# Reading mutations in a minibinder against an EfeO-type cupredoxin-like domain

The target is an EfeO-type cupredoxin-like domain-containing protein from Actinomycetes, and the sequence used here may be a single domain of it. Its binding site consists of β-strands and neighbouring loops. The binder has 81 residues and meets this site with helices and a C-terminal strand.

Target sequence: MTVANGKVNPAPKRYDVPLGSTVRLTVNSDVVDEVHLHGYDVEETVRPGNPAVITFKADQPGLFEVETHESKRTLFQLQVS

Starting binder: SEDYEIGLEFINAFIEKLERDIKEGKEVKEAKKALKEAKKLKKDFLRYGLSYKEASKRIAEIKKKNPLLGEFIFVHILVEN

This is the structural model for those sequences.
């Protein structure tokens, strides 16, 4: 079992994840927002004190952006390979 | 546990952000106030085994008390193969 832990503040630009892995993203924000993982069409709401949790299987290779919808800020990119 | 590890990383990231703000002269009065509270949170977290969700709520309260602090977004990535 391989576990990769990262923290982002300020966000790193890119994380590499293995193709076929199960990935869990946990996001905390100071404002109400929606976290969107492009390419996998996954969205979750984040509220102050209530983190967003996105779990998905990384079964498509490529480079995918994770961004906040309301503030339109790219948090980081996932490279699946 | 993963919940404990994520919570500790979150608190440490917040403390690091505040220390960076103070060093850079950004909102120093608010950052110093928040830093005292964040260090108390860390002590409570380590001593009483607080959850990540509780840490999230307390950091949200610190930010609410100190509204001039800049944005803080924390991201954690867990990968399982």
């Amino acid at each position: 079992m391989t576990v990769a832990n990262g923290k982002v503040n300020p966000a790193p630009k890119r994380y590499d994840v293995p193709l076929g892995s199960t990935v869990r993203l946990t996001v905390n924000s100071d404002v109400v927002d929606e976290v969107h993982l492009h390419g996998y069409d996954v969205e979750e709401t984040v509220r102050p004190g209530n983190p967003a949790v996105i779990t998905f299987k990384a079964d498509q290779p490529g480079l995918f952006e994770v961004e906040t919808h309301e503030s339109k800020r790219t948090l980081f990119q996932l490279q699946v390979s | 546990s993963e919940d404990y590890e994520i919570g500790l990383e979150f608190i440490n990231a917040f403390i690091e952000k505040l220390e960076r703000d103070i060093k850079e002269g950004k909102e120093v009065k608010e950052a110093k106030k928040a830093l005292k509270e964040a260090k108390k949170l860390k002590k409570d977290f380590l001593r009483y085994g607080l959850s990540y969700k509780e840490a999230s709520k307390r950091i949200a309260e610190i930010k609410k008390k100190n509204p001039l602090l800049g944005e803080f977004i924390f991201v954690h990535i867990l990968v399982e193969n």

At the outset, the binder's strand pairs backbone to backbone with target T22, R24, T26 and N28, while its third helix rests against target P48 to P51. All structures and binding outcomes here are computed, not measured. Each round mutates the current lead, the best design so far, and is judged against it.

## Round 1: E9→D and A60→W

Are E9→D and A60→W tolerated without loss of predicted affinity?

Result: No, predicted affinity is lost, and the starting design remains the lead.

In the third helix, binder A60 touches target P48. Tryptophan instead spreads across target N28, S29, D30 and G49, and binder S56 loses its contact with G49. In the first helix, binder E9 only grazes target N5 and K7, and aspartate makes no lasting contact. The bulky ring may disturb the seating of its helix, though the two mutations cannot be judged separately.

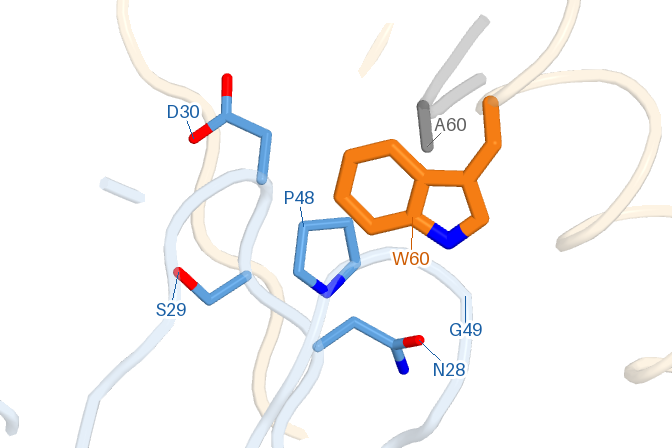
A60→W near target N28, S29, D30, P48 and G49, with the old side chain gray, the new one orange and target residues blue. Here and below, any dashes link polar atoms that lie close in one sampled model; a bond that most other predictions lack is treated as absent in the text.

## Round 2: K63→L and E71→P

True or false: the K63→L, E71→P variant is predicted to outperform the current lead.

Result: True, and by a large margin. Both mutations are carried forward.

Binder K63, in the third helix, forms a salt bridge with target D30; leucine keeps the contact without the charge. In the following loop, E71 gives up a salt bridge with target R73, and proline lies against target V31. Binder I73 and F74 also lose touch with target R73 and K7, respectively. Exposed salt bridges are often worth little, so nonpolar contact and a stiffer loop may be the better bargain, but the credit belongs to the pair.

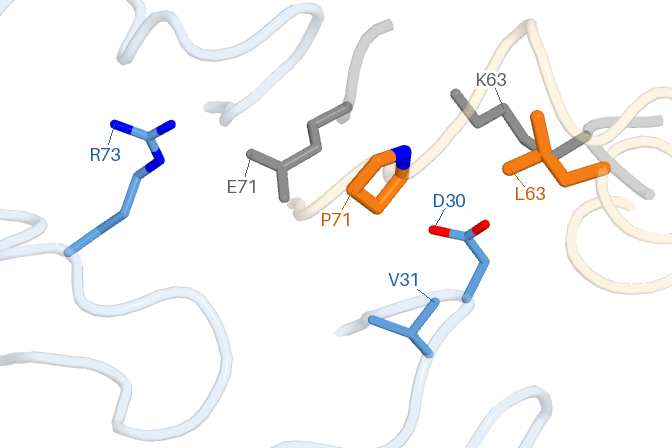
K63→L and E71→P with target D30, V31 and R73.

## Round 3: I6→Y and A13→D

For the I6→Y, A13→D variant, indicate the direction of any change in predicted binding.

Result: Sharply downward. Neither mutation is kept.

Both positions lie in the first helix. Binder I6 brushes target T26, whereas tyrosine rests on it and hydrogen-bonds to target R24. Binder 13 stays marginal, near target T2 as alanine and A4 as aspartate. Elsewhere, binder Y52 gains contact with target N28, and binder I77 shifts from target F76 to V23. That shift may be costly, but the contacts do not clearly explain so large a drop.

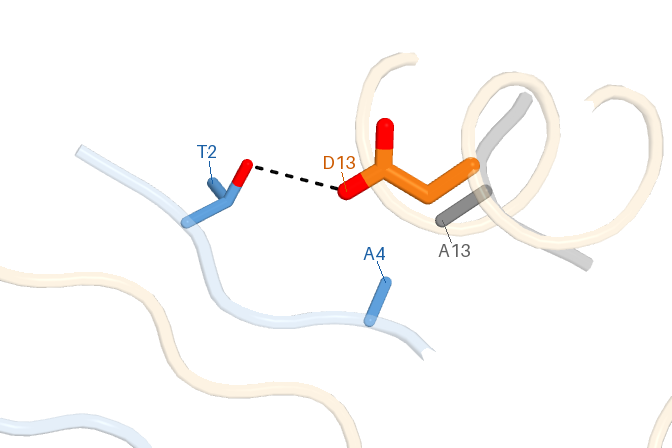
A13→D with target T2 and A4.

## Round 4: V75→H and H76→L

Would the binder be expected to bind better or worse after V75→H and H76→L?

Result: Worse, according to the prediction, so the lead stands.

Binder V75, midway along the strand, touches target M1, V27 and F76. Histidine keeps V27 and F76 and hydrogen-bonds to target Y15, but loses M1, including a backbone bond. Binder 76 keeps its backbone pairing with target T26. A polar ring plausibly suits this hydrophobic patch less than valine does, although H76→L may contribute.

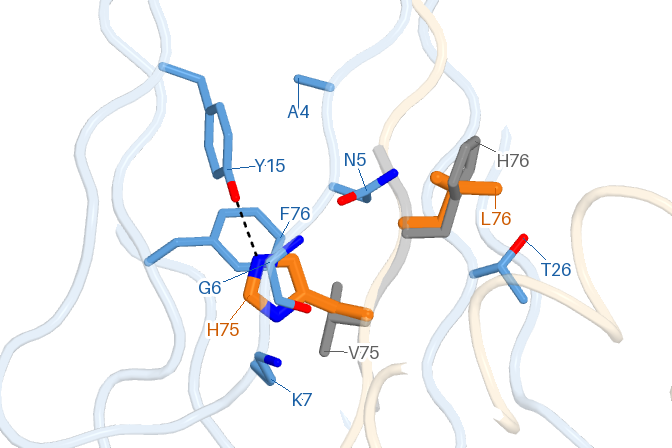
V75→H and H76→L with target residues including Y15, T26 and F76.

## Round 5: V79→Q

Is V79→Q tolerated without loss of predicted affinity?

Result: No, the modelled affinity falls, and valine stays.

Near the end of the strand, binder V79 sits against target V17. Glutamine only skims the surroundings, including target D16, V17, P18 and T22. A long, flexible polar side chain seems a poor substitute for a compact hydrophobic one that naturally favors strands.

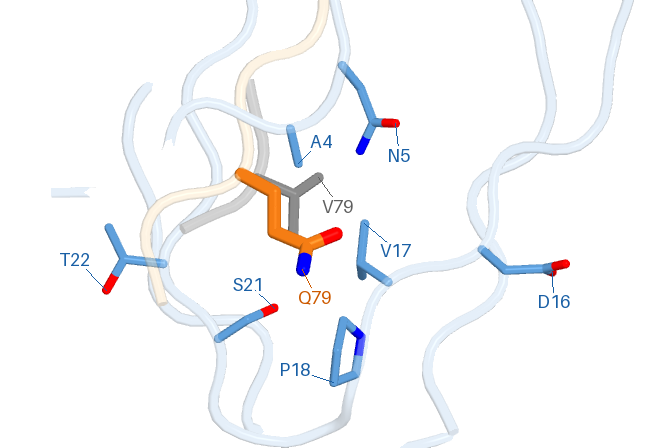
V79→Q with target residues including D16, V17, P18 and T22.

## Round 6: I73→Q

True or false: the I73→Q variant is predicted to outperform the current lead.

Result: False, it is predicted to underperform and is set aside.

At the start of the strand, binder I73 touches target V3 and shares a backbone hydrogen bond with it. Glutamine leaves V3 and hydrogen-bonds to target S29, D33, T68 and S71. Binder E16 also gains a salt bridge with target K7, and binder A60 reaches target D30. In this design, the gains apparently do not repay the lost hold on the target's N-terminal segment.

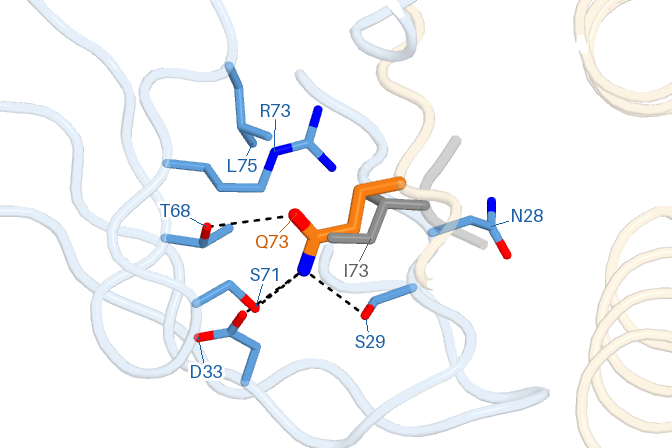
I73→Q with target residues including S29, D33, T68 and S71.

## Round 7: V79→F and E80→D

For the V79→F, E80→D variant, indicate the direction of any change in predicted binding.

Result: Downward. Computed binding deteriorates, and the lead is unchanged.

Phenylalanine at binder 79 trades target V17 for M1, P18, S21 and V23. Binder 80 keeps its backbone bond with target T22, but binder L78 loses its side-chain contact with target R24. As with glutamine, a larger residue at 79 gives up the fit against V17, which suggests that size matters here. Aspartate, a poor strand former, may share the blame.

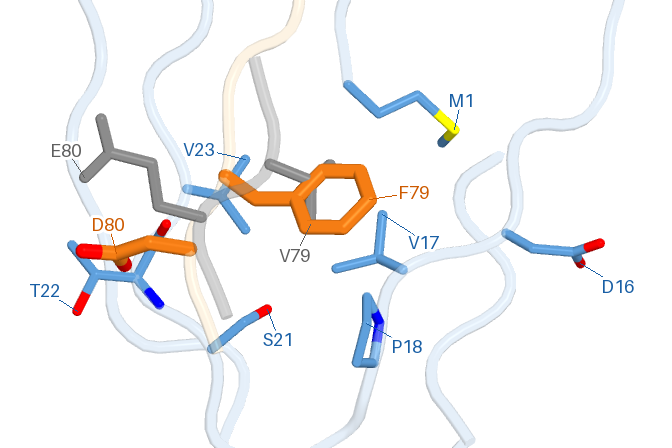
V79→F and E80→D with target residues including V17, P18, S21, T22 and V23.

## Round 8: K26→T and H76→Q

Would the binder be expected to bind better or worse after K26→T and H76→Q?

Result: Worse, in the model. Both mutations are dropped.

Binder K26, in a loop, has only a faint contact with target N5, and threonine has none that persists. On the strand, glutamine at binder 76 retains histidine's backbone pairing with target T26. These small differences leave the decline unexplained.

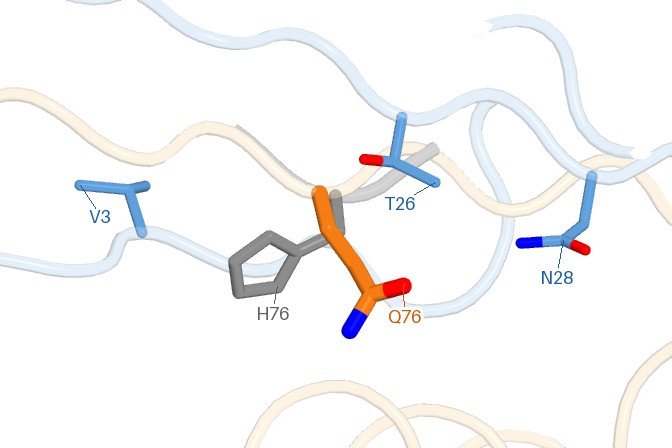
H76→Q with target V3, T26 and N28.

## Round 9: I73→L and L78→E

Are I73→L and L78→E tolerated without loss of predicted affinity?

Result: Yes, predicted affinity is about the same, and the current lead stays in place.

Leucine at binder 73 preserves the hold on target V3 and also reaches target S29 and L75. Further along the strand, glutamate at 78 keeps leucine's contacts with target R24 and adds a salt bridge. Binder I6 also settles against target T26. The additions bring no net benefit, whether because each is minor or because the mutations offset each other.

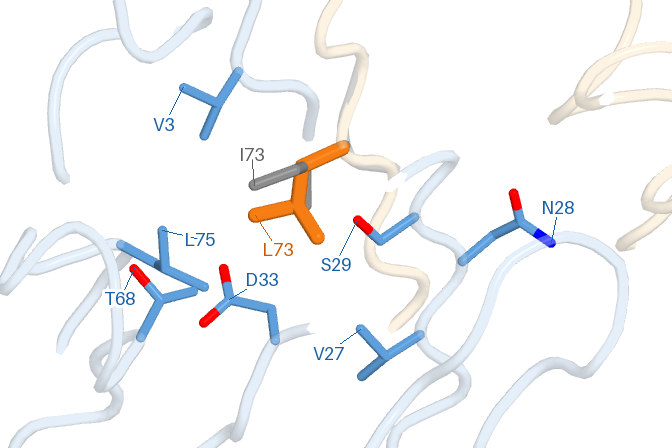
I73→L with target residues including V3, S29 and L75.

## Round 10: Y52→L and F74→E

True or false: the Y52→L, F74→E variant is predicted to outperform the current lead.

Result: True, it comes out ahead in the prediction and becomes the current lead.

In the third helix, binder Y52 touches target T26 and P51, while leucine touches only P51. Binder 74 keeps its backbone bond with target N28. Binder I6 and F10 now lie against target T26 and binder A60 reaches target D30, though binder K57 leaves target G49. Removing the tyrosine may let the first helix close in on T26, but neither mutation is tested alone.

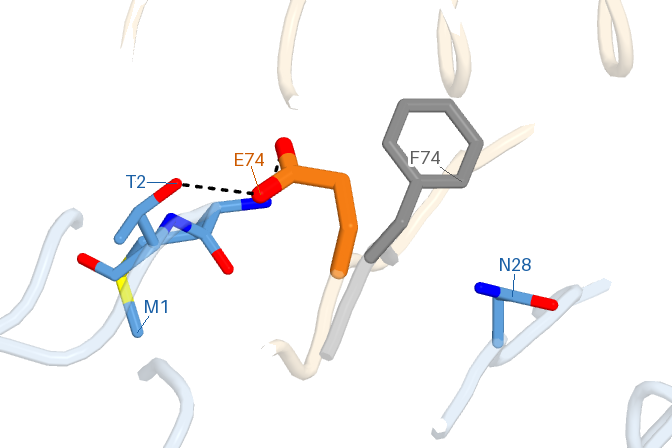
F74→E with target M1, T2 and N28.

## Round 11: S56→N and V75→T

For the S56→N, V75→T variant, indicate the direction of any change in predicted binding.

Result: Steeply downward, so the lead keeps S56 and V75.

From the third helix, binder S56 hydrogen-bonds to target N28 and the backbone of G49, and nestles against G49 and P51. Asparagine retains the N28 bond but loses the G49 bond and the P51 contact. Threonine at binder 75 still touches target V27 and F76, but brings a hydroxyl to that nonpolar surface. Either a poorer fit at 56 or added polarity at 75 could account for the loss.

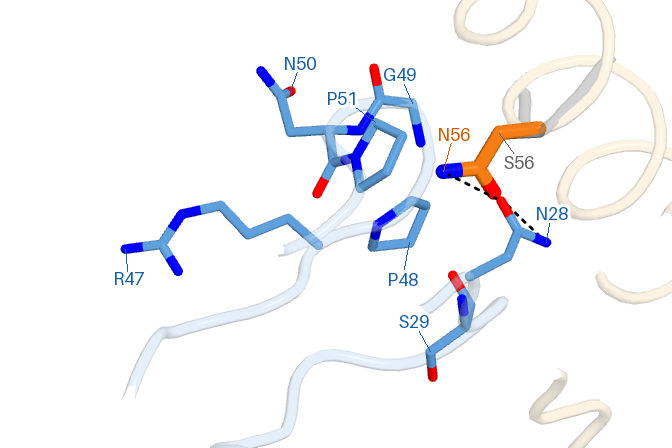
S56→N with target residues including N28, G49 and P51.

## Round 12: I73→Q

Would the lead that carries L52 and E74 be expected to bind better or worse after I73→Q?

Result: Better, by prediction, and this variant becomes the current lead.

Binder I73 now touches only target L75, with no hold on target V3. Glutamine again hydrogen-bonds to target S29, D33, T68 and S71, and binder V75 gains contact with target L25 and L75. The mutation that lost ground in round 6 probably helps now because isoleucine has less to give up. A substitution's value depends on the design around it.

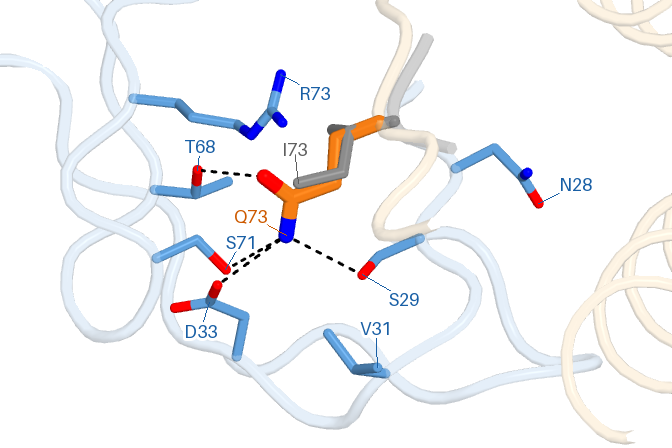
I73→Q with target residues including S29, D33, T68 and S71.

## Round 13: E80→M

Is E80→M tolerated without loss of predicted affinity?

Result: Yes, with essentially no change in the prediction. The lead retains E80.

At the strand's end, binder 80 pairs with the backbone of target T22 in both designs. Methionine adds a side-chain contact with T22 to no evident advantage, suggesting that this position works mainly through its backbone.

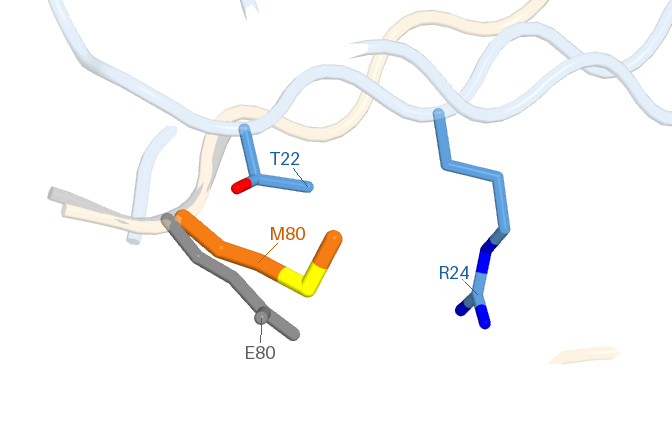
E80→M with target T22 and R24.

## Round 14: I77→D

True or false: the I77→D variant is predicted to outperform the current lead.

Result: False, it is predicted to fall far behind, and isoleucine stays.

Binder I77 reaches from the strand into a hydrophobic cluster of target Y15, L25 and F76. Aspartate keeps only Y15, and binder V75 also loses target L25 and L75. A short, charged side chain is costly to bury and probably loosens the neighbouring contacts too.

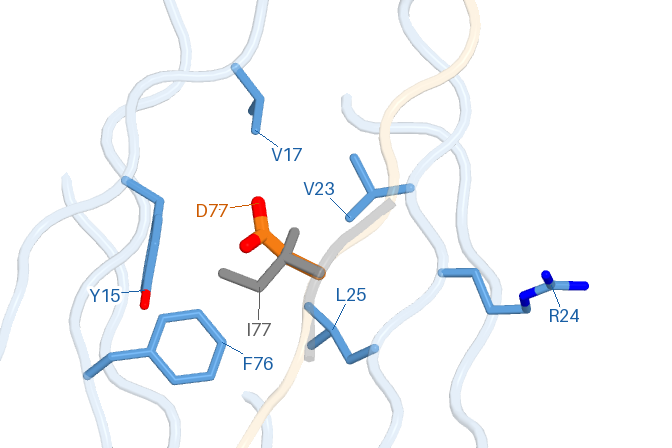
I77→D with target residues including Y15, L25 and F76.

## Round 15: L52→S

For the L52→S variant, indicate the direction of any change in predicted binding.

Result: There is no clear change, and the lead keeps leucine.

Binder L52 rests on target P51, while serine makes no consistent contact. Binder F10 takes up P51 instead, the backbone of binder P71 hydrogen-bonds to target R73, and binder V75 loses target L75. Leucine's contact appears dispensable, perhaps because F10 can replace it.

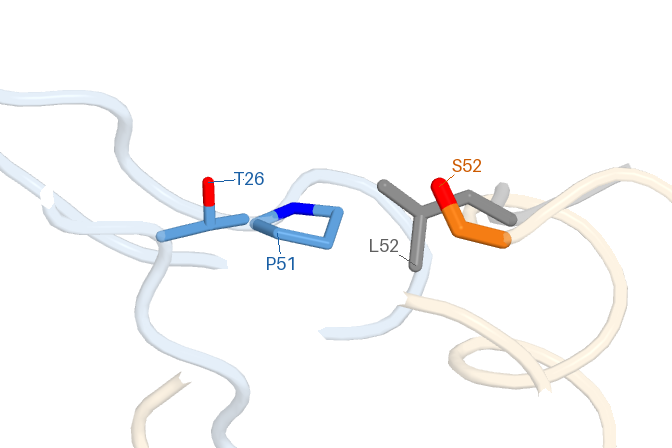
L52→S with target T26 and P51.

## Round 16: G25→A and Q73→K

Would the binder be expected to bind better or worse after G25→A and Q73→K?

Result: Worse, as modelled, and neither mutation is adopted.

Binder 25, in a loop, has no stable target contact as either residue. Lysine at binder 73 forms salt bridges with target D33 and E70 and keeps the hydrogen bond to S29, but loses those to T68 and S71. Binder V75 loses target L25 and L75, while binder V79 gains target P18. Glutamine's amide both donates and accepts hydrogen bonds, which may suit this pocket better, though G25→A could also affect the fold.

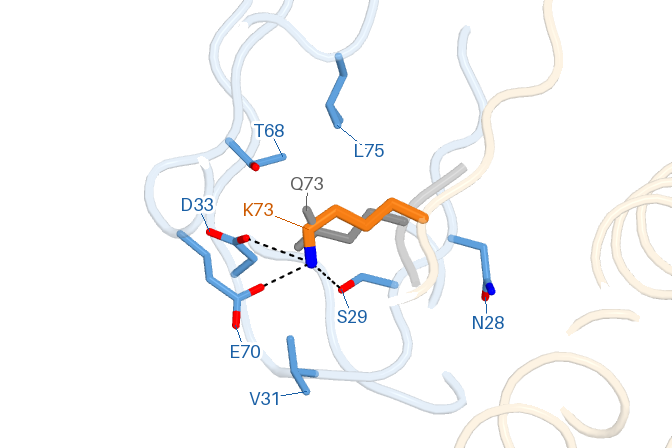
Q73→K with target residues including S29, D33, T68 and E70.

## The final design

The best design overall comes from round 12 and carries Y52→L, K63→L, E71→P, I73→Q and F74→E. Its interface is confidently modelled, and it is predicted to bind far better than the start.

Final binder: SEDYEIGLEFINAFIEKLERDIKEGKEVKEAKKALKEAKKLKKDFLRYGLSLKEASKRIAEILKKNPLLGPFQEVHILVEN

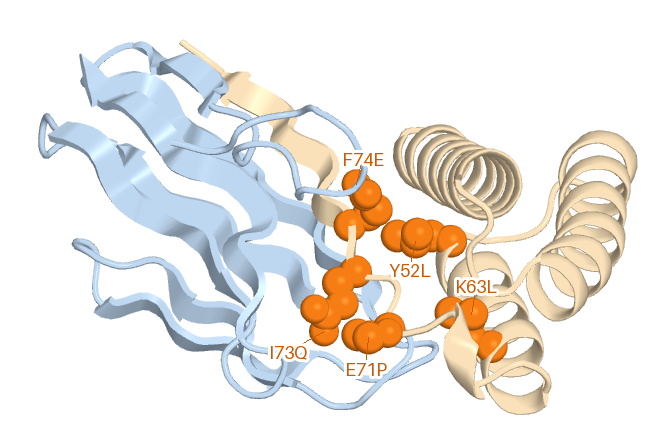
The final complex, with the target pale blue, the binder pale orange and side chains that differ from the start as orange spheres.

## What this target wants from a binder

The predictions favor a strand whose positions 74, 76, 78 and 80 pair with the backbone of target N28, T26, R24 and T22. Between these, they favor branched hydrophobic side chains: binder I77 against target Y15, L25 and F76, a compact V79 against target V17, and probably V75 against target V27 and F76. Glutamine at binder 73 suits the polar pocket of target S29, D33, T68 and S71, but is favored only in the design carrying L52 and E74.

Off the strand, the evidence comes mostly from paired mutations. It favors small side chains at binder 56 and 60 beside target P48 to P51, and L63 with P71 near target D30 and V31. Binder 52 accepts leucine or serine, and binder 80 glutamate or methionine.

The predictions argue most clearly against charge at binder 77 and a long polar side chain at 79, and more tentatively against polarity at 75 or bulk at 56, 60 and 79. Extra hydrogen bonds and salt bridges are no reliable gain when they cost a close fit elsewhere.